# Fitting a minibinder to a phage anti-restriction nuclease

The surface this binder covers is made mostly of loops, edged by helices, and it mixes aromatic rings and small nonpolar side chains with charges of both signs. It belongs to an anti-restriction nuclease from Caudoviricetes, the tailed phages, and the sequence may represent just one domain. The 79-residue minibinder meets it with four strands.

Target sequence: MFKDYPAQPGVSLDTIPAICLKTWDNIRVQRKIVCAANVFRLIDDEKIVIPASRHYSKIMGGLAKMLKEKGIIQTNIVAGDNQGFIDQFDDYHTREDAFIIAQHSGQPFDAERNGHNRELFSEGLY

Starting binder: GWTAIEFKKSDFPDFPAVESVVNDVKGSPDENGLYKVSASILYHPNNVSRTIERLMFAKSPSVEGVKEAVKETVKKILN

Here is the predicted structure of the unmutated complex.
Amino acid sequence: MFKDYPAQPGVSLDTIPAICLKTWDNIRVQRKIVCAANVFRLIDDEKIVIPASRHYSKIMGGLAKMLKEKGIIQTNIVAGDNQGFIDQFDDYHTREDAFIIAQHSGQPFDAERNGHNRELFSEGLY
Amino acid sequence: GWTAIEFKKSDFPDFPAVESVVNDVKGSPDENGLYKVSASILYHPNNVSRTIERLMFAKSPSVEGVKEAVKETVKKILN
Repeated sequence: MFKDYPAQPGVSLDTIPAICLKTWDNIRVQRKIVCAANVFRLIDDEKIVIPASRHYSKIMGGLAKMLKEKGIIQTNIVAGDNQGFIDQFDDYHTREDAFIIAQHSGQPFDAERNGHNRELFSEGLY
Repeated sequence: GWTAIEFKKSDFPDFPAVESVVNDVKGSPDENGLYKVSASILYHPNNVSRTIERLMFAKSPSVEGVKEAVKETVKKILN
């Protein structure tokens, strides 16, 4: 028997996509999207996830440029699946997966500001 | 795939409030022959720093084509 922790009262976790759930042992917690994040590659090709309010906010842009100039990351501008989001577990999700998570979590969502029907943009949430 | 293109303040002389734009550009066109662009726009309206994200469509995935799409979007945001 699972111990279920839905994001909204009364939601059955059996009715939502598996990607929306963080599961371990007999525990299932529904994910919520926290904020934008970029995936950068270190010089040794390992990945690092850096979150910020938006994918190239002033803080993100400044930090990424500094890390590139110091020779820590390979490039300060990332694309595609490397522009995504983190949840409350610091797990990284692409825009497409984060969209699914956000659609099921009950978080306030503005479809017009998001501007896309399958990929999440930070403007859709805040 | 996707390609990142960065524009700086000097790329938008008609919009001095814009500081930078980082674009994520789809390399293949959609069914209408247009190229999807996700633009992160850093700008300073009334001396307050703001960042927004906008989806737009460019006629070409080149630097010039993306810049034209971004100019149209910036015009709508700032005017």

The structures and outcomes here are a model's predictions, plausible but never checked by measurement. Each mutant is built from and compared with the parent, meaning the best design so far. Swaps are always in the binder.

## The binder's strands against the target's loops

Binder V22, on strand 2, rests against the target's Y56. Can you tell whether V22->F improves affinity? No, predicted affinity drops. The model cannot place this mutant on the target with confidence. A phenylalanine ring may be too bulky for the space beside the tyrosine.

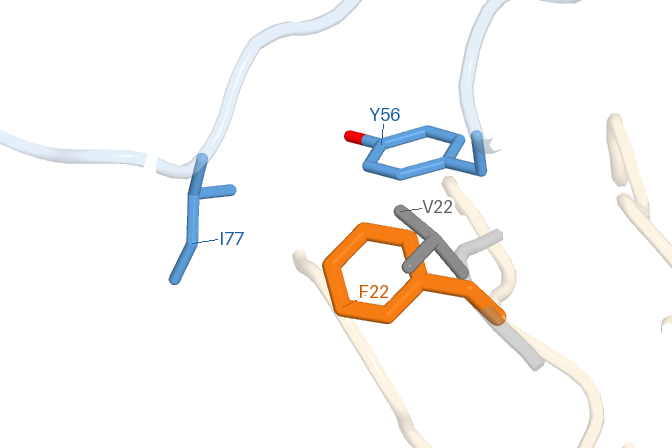
V22->F near target Y56 and I77, with the old side chain gray, the new one orange and the target's residues blue. Only one of the repeated predictions is pictured each time, with dashes for its possible hydrogen bonds; the text follows the consensus of the predictions, so the two can differ.

Binder E6 lies against target I77, K8 sits in a loop with no lasting contact, and L55 touches target G115, H116 and F121. Gain, loss or no change from E6->R + K8->A + L55->M? A predicted loss. The mutant's position on the target is uncertain, so neither the charge reversal nor the other swaps can be singled out.

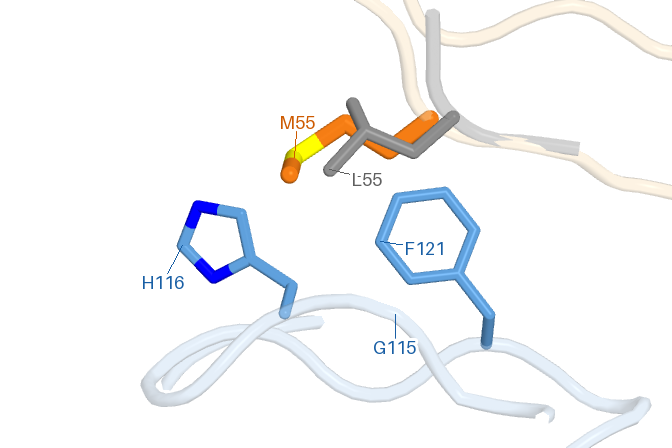
L55->M beside target G115, H116 and F121.

Binder E53, on strand 4, forms a salt bridge with target R95, hydrogen-bonds to H55 and S122, touches F121, and bonds through its backbone to E123. Would you label E53->R as gain, loss or neutral for binding? Loss, by prediction. No reliable complex emerges. Arginine would bring a positive charge toward R95 and cannot accept hydrogen bonds as a carboxylate does, which is the likely problem.

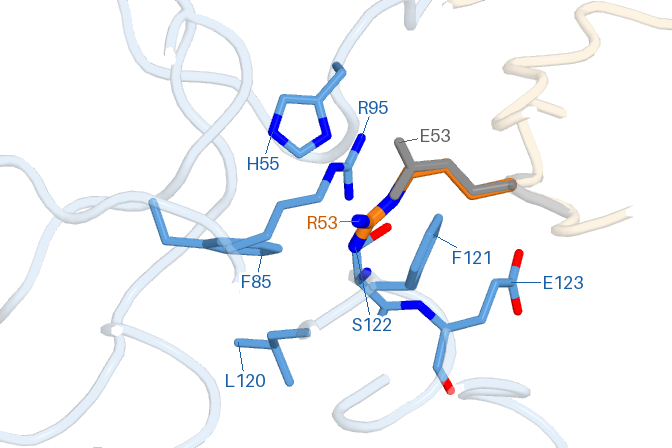
E53->R laid onto the parent's pose, among target residues including H55, R95, F121 and S122.

Binder D24 touches target A79 and Q83 and hydrogen-bonds to the backbone of G80. Binder R54 pairs with target E123, and binder L55 meets target G115, H116 and F121. Does D24->A + R54->M + L55->V improve affinity? No, computed affinity falls, and the model finds no convincing placement. The swaps remove polar anchoring groups and shorten a nonpolar side chain, and any of these could matter.

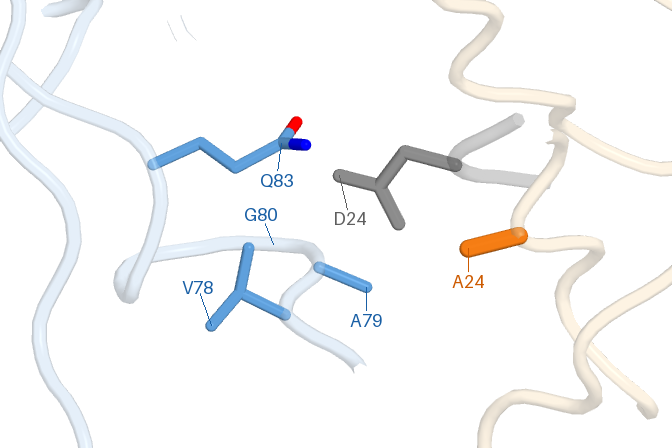
D24->A near target V78, A79, G80 and Q83.

Binder E6, on strand 1, has only its contact with target I77. Gain, loss or no change from E6->I? Loss, the model says, and it cannot settle on a binding position. Isoleucine might seem a natural partner for another isoleucine, and the parent's contacts do not explain the result.

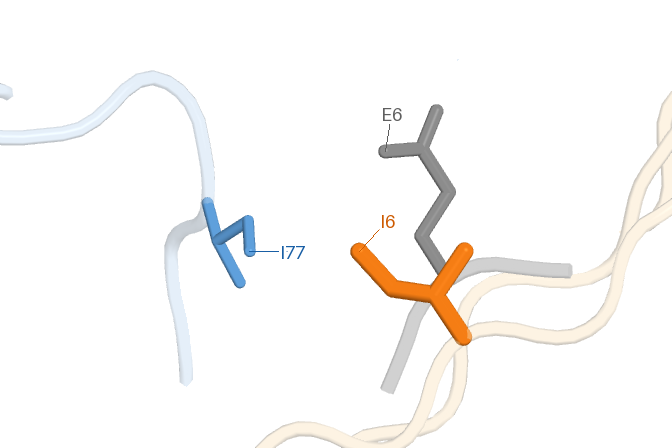
E6->I beside target I77.

Binder K8 has no regular partner, and D24 holds the target loop around G80. Binder T51 touches target R54 and S57, with a backbone hydrogen bond to that arginine. Is K8->R + D24->G + T51->V a gain, a loss or neutral? A predicted loss, with no dependable pose to inspect. Glycine gives up the aspartate's hydrogen bond and tends to weaken strands, while valine lacks threonine's hydroxyl, but their effects cannot be separated.

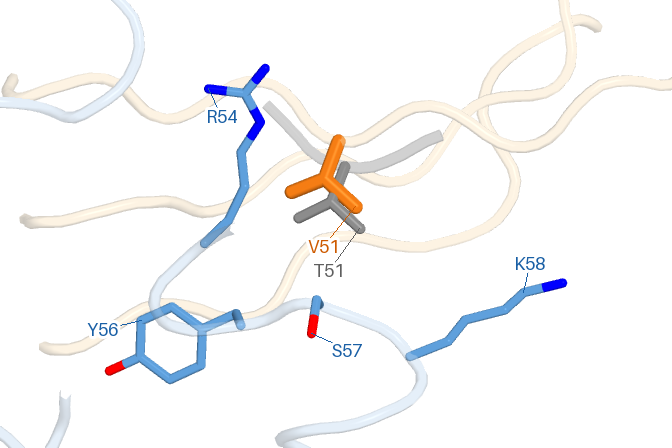
T51->V near target R54, Y56, S57 and K58.

## Strands 2 and 3 and their neighbors

Binder S38, on strand 3, sits against target F121. Can you tell whether S38->R improves affinity? Yes, predicted affinity improves greatly, and this mutant becomes the parent. R38 keeps the F121 contact and reaches target E119 to form a salt bridge. It also lies against target R95, despite their like charges. Nearby, binder E53 picks up a contact with target R54 and a hydrogen bond to the backbone of H55.

Arginine probably suits this spot because it is long enough to cover the aromatic ring and still deliver its charge to the glutamate. Binder E53, which pairs with target R95, may soften the repulsion.

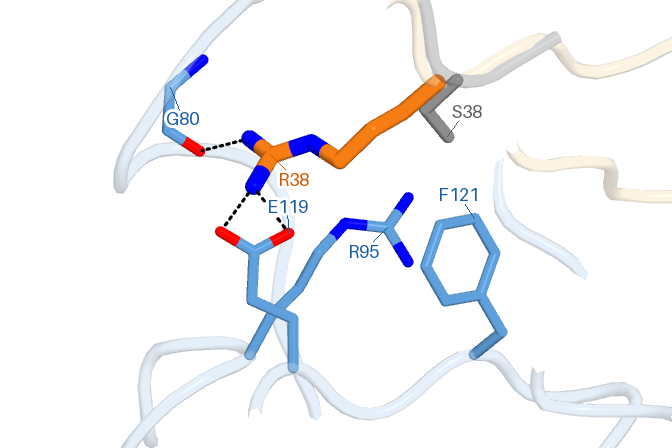
S38->R with target G80, R95, E119 and F121.

In this parent, binder V22 touches target Y56 and I77, D24 still holds the G80 loop, and K36 forms a salt bridge with target E119. Gain, loss or no change from V22->E + D24->E + K36->R? A large predicted loss, and the model can no longer place the binder reliably. Putting a charge against Y56 and I77 is one plausible cost, and lengthening the side chain at 24 is another.

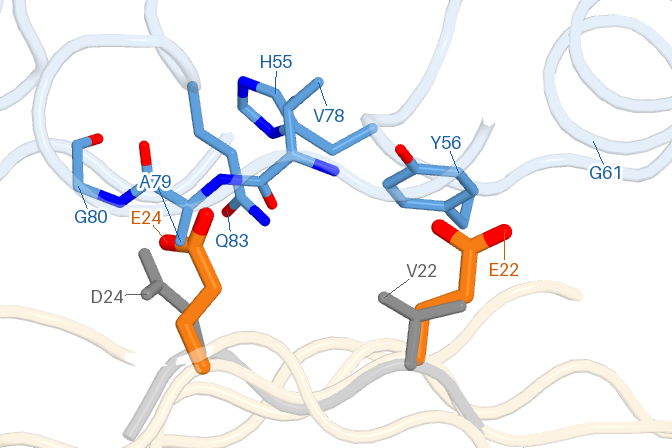
D24->E and V22->E laid onto the parent's pose, near target residues including Y56, A79, G80 and Q83.

Binder D24 bonds to the backbone of target G80. Binder R38 contacts target R95, E119 and F121, and binder R54 pairs with target E123. How would you label D24->I + R38->Q + R54->M: gain, loss or neutral? A heavy loss in predicted binding, with no trustworthy complex. Each swap removes a charge that was engaged with the target, so the cost may well be shared.

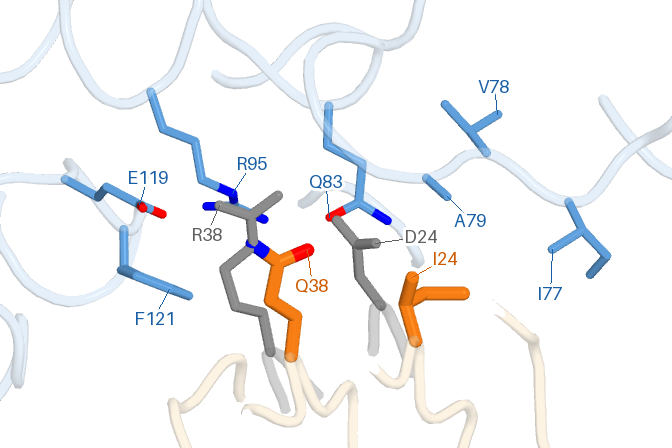
R38->Q and D24->I near target residues including A79, Q83, R95, E119 and F121.

Binder K36 makes its salt bridge with target E119. Does K36->R on its own improve affinity? No, modelled affinity drops. R36 finds no lasting partner, and the bridge between binder R54 and target E123 also disappears. With leucine at binder position 55, the larger arginine tip may be unable to settle beside E119. Keeping a charge does not guarantee keeping its contact.

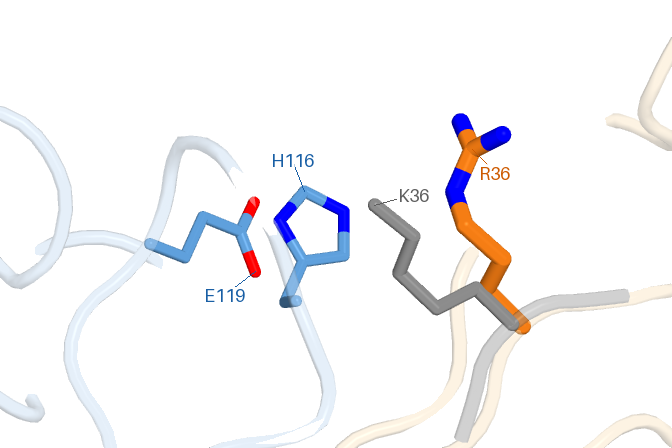
K36->R near target H116 and E119.

## Around the target's Y56

Binder T51 lies against target R54 and S57 and makes a backbone hydrogen bond to that arginine. Gain, loss or no change from T51->Q? A large loss is predicted. Q51 keeps the backbone bond and the R54 contact, but trades S57 for Y56, touching it and hydrogen-bonding to its backbone. Elsewhere, binder A4 and V22 lose target I77, and binder L42 loses target K58. The longer side chain seems to buy a local hydrogen bond by nudging the binder's sheet away from its other contacts.

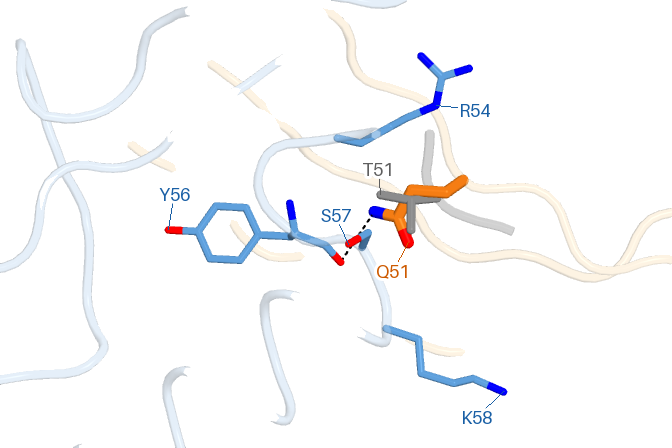
T51->Q with target R54, Y56, S57 and K58.

Binder V22 rests on target Y56 and I77. Is V22->I a gain, a loss or neutral for binding? A computed loss. I22 touches the same residues, so the contacts offer no explanation. Together with the phenylalanine result, this hints that there is little room for anything larger than valine.

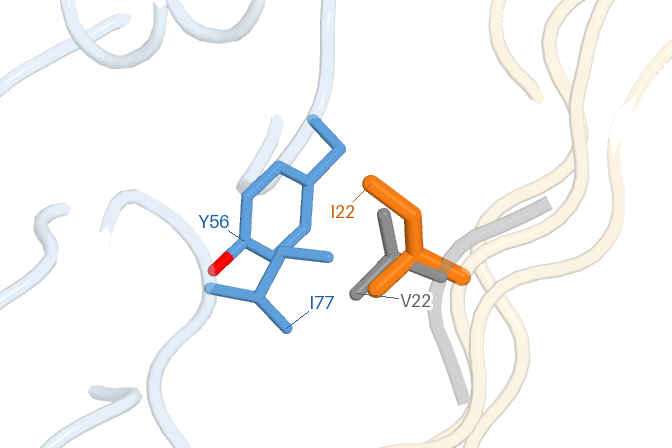
V22->I beside target Y56 and I77.

## Strand 4 and the loops around the target's G80 and F121

Binder H44, in a loop, only grazes target K58, and I52 just brushes target E123. Binder L55 lies against target H116 and F121. Can you tell whether H44->R + I52->Q + L55->P improves affinity? No, predicted affinity drops sharply, and the binder's placement becomes unreliable. Arginine might repel K58, and proline can disturb a strand, but this mutant cannot show which swap is responsible.

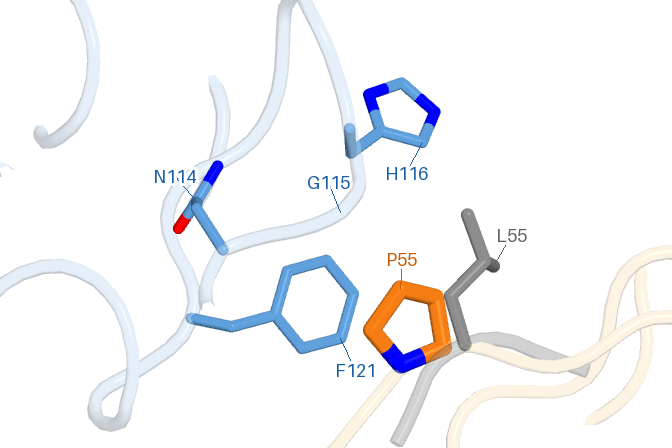
L55->P near target N114, G115, H116 and F121.

Binder E6 touches target I77, E53 is tied to target H55, R95 and S122, and L55 meets target H116 and F121. Gain, loss or no change from E6->A + E53->L + L55->H? A large predicted loss, without a credible pose. Leucine at 53 can make neither the salt bridge nor the side-chain hydrogen bonds. That makes it a reasonable suspect, though the other swaps may contribute.

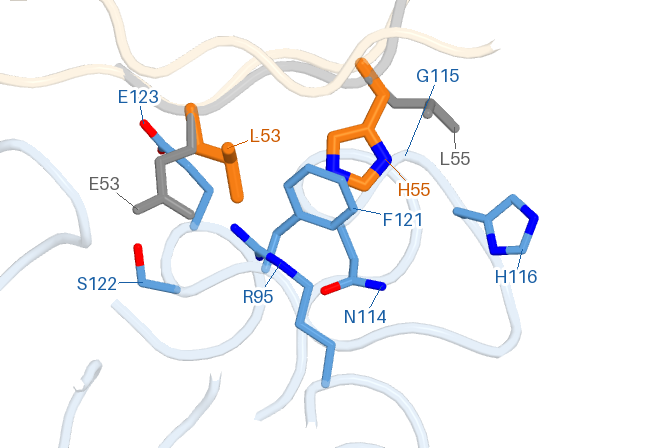
E53->L and L55->H laid onto the parent's pose, among target residues including R95, H116, F121 and S122.

Binder D24 nestles against target A79 and Q83 while hydrogen-bonding to the backbone of G80. Would you call D24->K a gain, a loss or neutral? A steep loss in computed binding, and the model is unsure where the mutant sits. A short carboxylate can accept a hydrogen bond from a backbone NH, whereas lysine is long and can only donate. This loop probably wants aspartate's reach and chemistry, which fits the other swaps tried here.

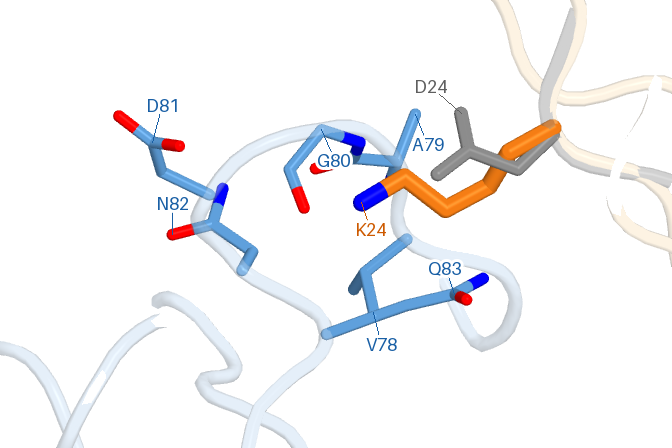
D24->K laid onto the parent's pose, beside the target stretch from V78 to Q83.

Binder N23 has no lasting target contact, K36 pairs with target E119, and L55 touches target H116 and F121. Does N23->A + K36->R + L55->P improve affinity? Yes, predicted affinity improves, and this mutant becomes the parent, carrying R38 with it. A23 still has no steady partner. R36 forms the E119 salt bridge and also lies against target H116 and hydrogen-bonds to it, while P55 sits on target G115 and F121. Binder A4 gains target A79, although binder D24 loses target Q83 and binder R54 loses its bridge to target E123.

K36->R lowered predicted binding alone, and L55->P was part of an earlier loss. Perhaps the compact proline leaves room at H116 for the arginine. No mutant isolates that pairing from N23->A, so the credit belongs to the set.

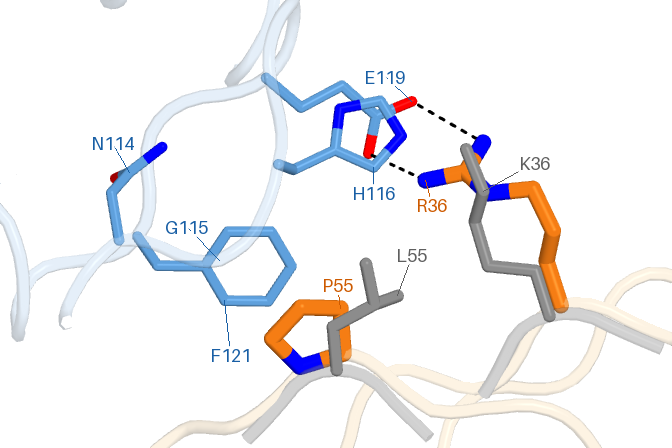
L55->P and K36->R with target N114, G115, H116, E119 and F121.

Binder T3 skims target A79, E53 keeps its network with target H55, R95 and S122, and P55 rests on target G115 and F121. Gain, loss or no change from T3->D + E53->Q + P55->E? A large loss, as modelled. D3 remains at the fringe. Q53 still hydrogen-bonds to target H55 and S122, but loses the bonds to their backbones and the R95 salt bridge. E55 makes only glancing contact with target G115, H116 and F121. The missing charge at 53 and the looser fit at 55 could both contribute.

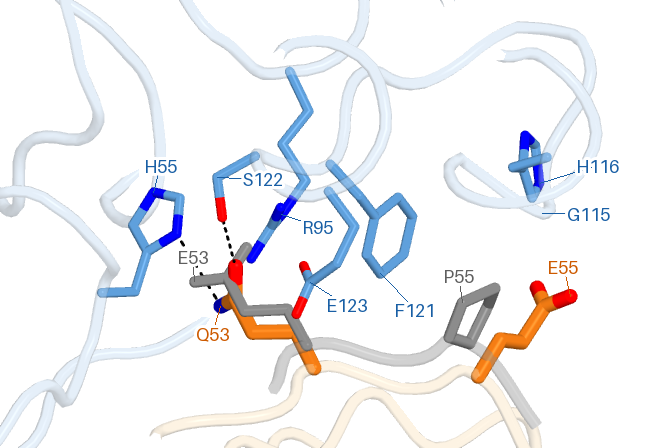
E53->Q and P55->E among target residues including H55, R95, G115, F121 and S122.

Binder T3 hardly reaches target A79, V22 lies on target Y56 and I77, and E53 bonds to target H55, R95 and S122. Is T3->F + V22->I + E53->Q a gain, a loss or neutral? A predicted loss. F3 is no more engaged than threonine, and I22 keeps Y56 but loses I77. Q53 keeps a hydrogen bond to H55 while giving up R95 and S122, and binder A4 slips off target V78 and A79. The result fits a preference for valine at 22 and glutamate at 53, without dividing the cost between them.

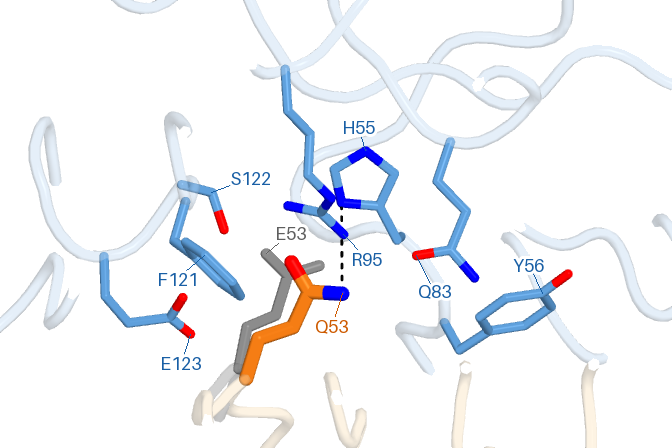
E53->Q near target residues including H55, R95, F121 and S122.

Binder R36 engages target H116 and E119, R38 contacts target R95, E119 and F121, and I52 leans on target E123. Can you tell whether R36->K + R38->S + I52->R improves affinity? No, predicted affinity drops. K36 only brushes H116 and S38 keeps just F121, so neither pairs with E119. R52 forms a salt bridge with target E123 but comes close to the like charge of target R113.

Binder R54 regains its E123 bridge and binder E53 touches F121 again. However, binder W2 loses target A79, A4 loses target V78, and T51 loses its backbone bond to target R54. The new bridges to E123 apparently do not make up for what is lost at E119 and elsewhere.

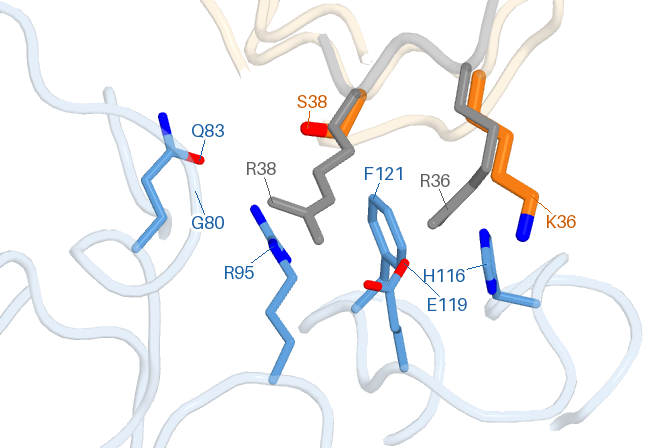
R38->S and R36->K near target residues including R95, H116, E119 and F121.

## What this target wants

The best design overall is the starting binder with N23->A + K36->R + S38->R + L55->P. Its predicted binding is far better than the start's, and the model is confident of its interface.

Best design: GWTAIEFKKSDFPDFPAVESVVADVKGSPDENGLYRVRASILYHPNNVSRTIERPMFAKSPSVEGVKEAVKETVKKILN

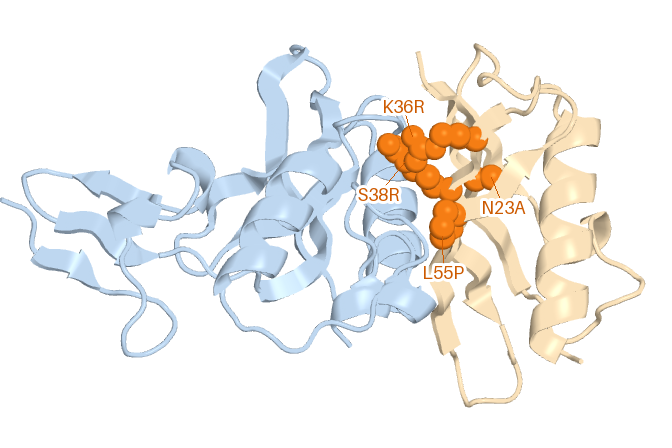
The whole final complex, with the target pale blue, the binder pale orange and the side chains that differ from the start as orange spheres.

The predictions favor a polar core built on binder positions 38 and 53. Arginine at 38, the only swap to help on its own, covers target F121 and pairs with E119. Glutamate at 53 pairs with target R95 and hydrogen-bonds to H55 and S122. Beside them, arginine at 36 engages target H116 and E119 when accompanied by proline at 55 and alanine at 23, so these three are best carried together.

Around that core, the predictions favor short side chains: aspartate at 24 for the backbone of target G80, valine at 22 for target Y56 and I77, and threonine at 51 for target R54 and S57. Binder W2, A4 and E6 line the target's I77 to G80 loop, and glutamate does better at 6 than isoleucine. Binder S40 and L42 touch target Y56 and K58, but like W2 and A4 they are never varied.

The predictions argue against added bulk at 22 or 51, against removing or reversing the negative charge at 24 or 53, and against trading the salt bridges at target E119 for ones at E123.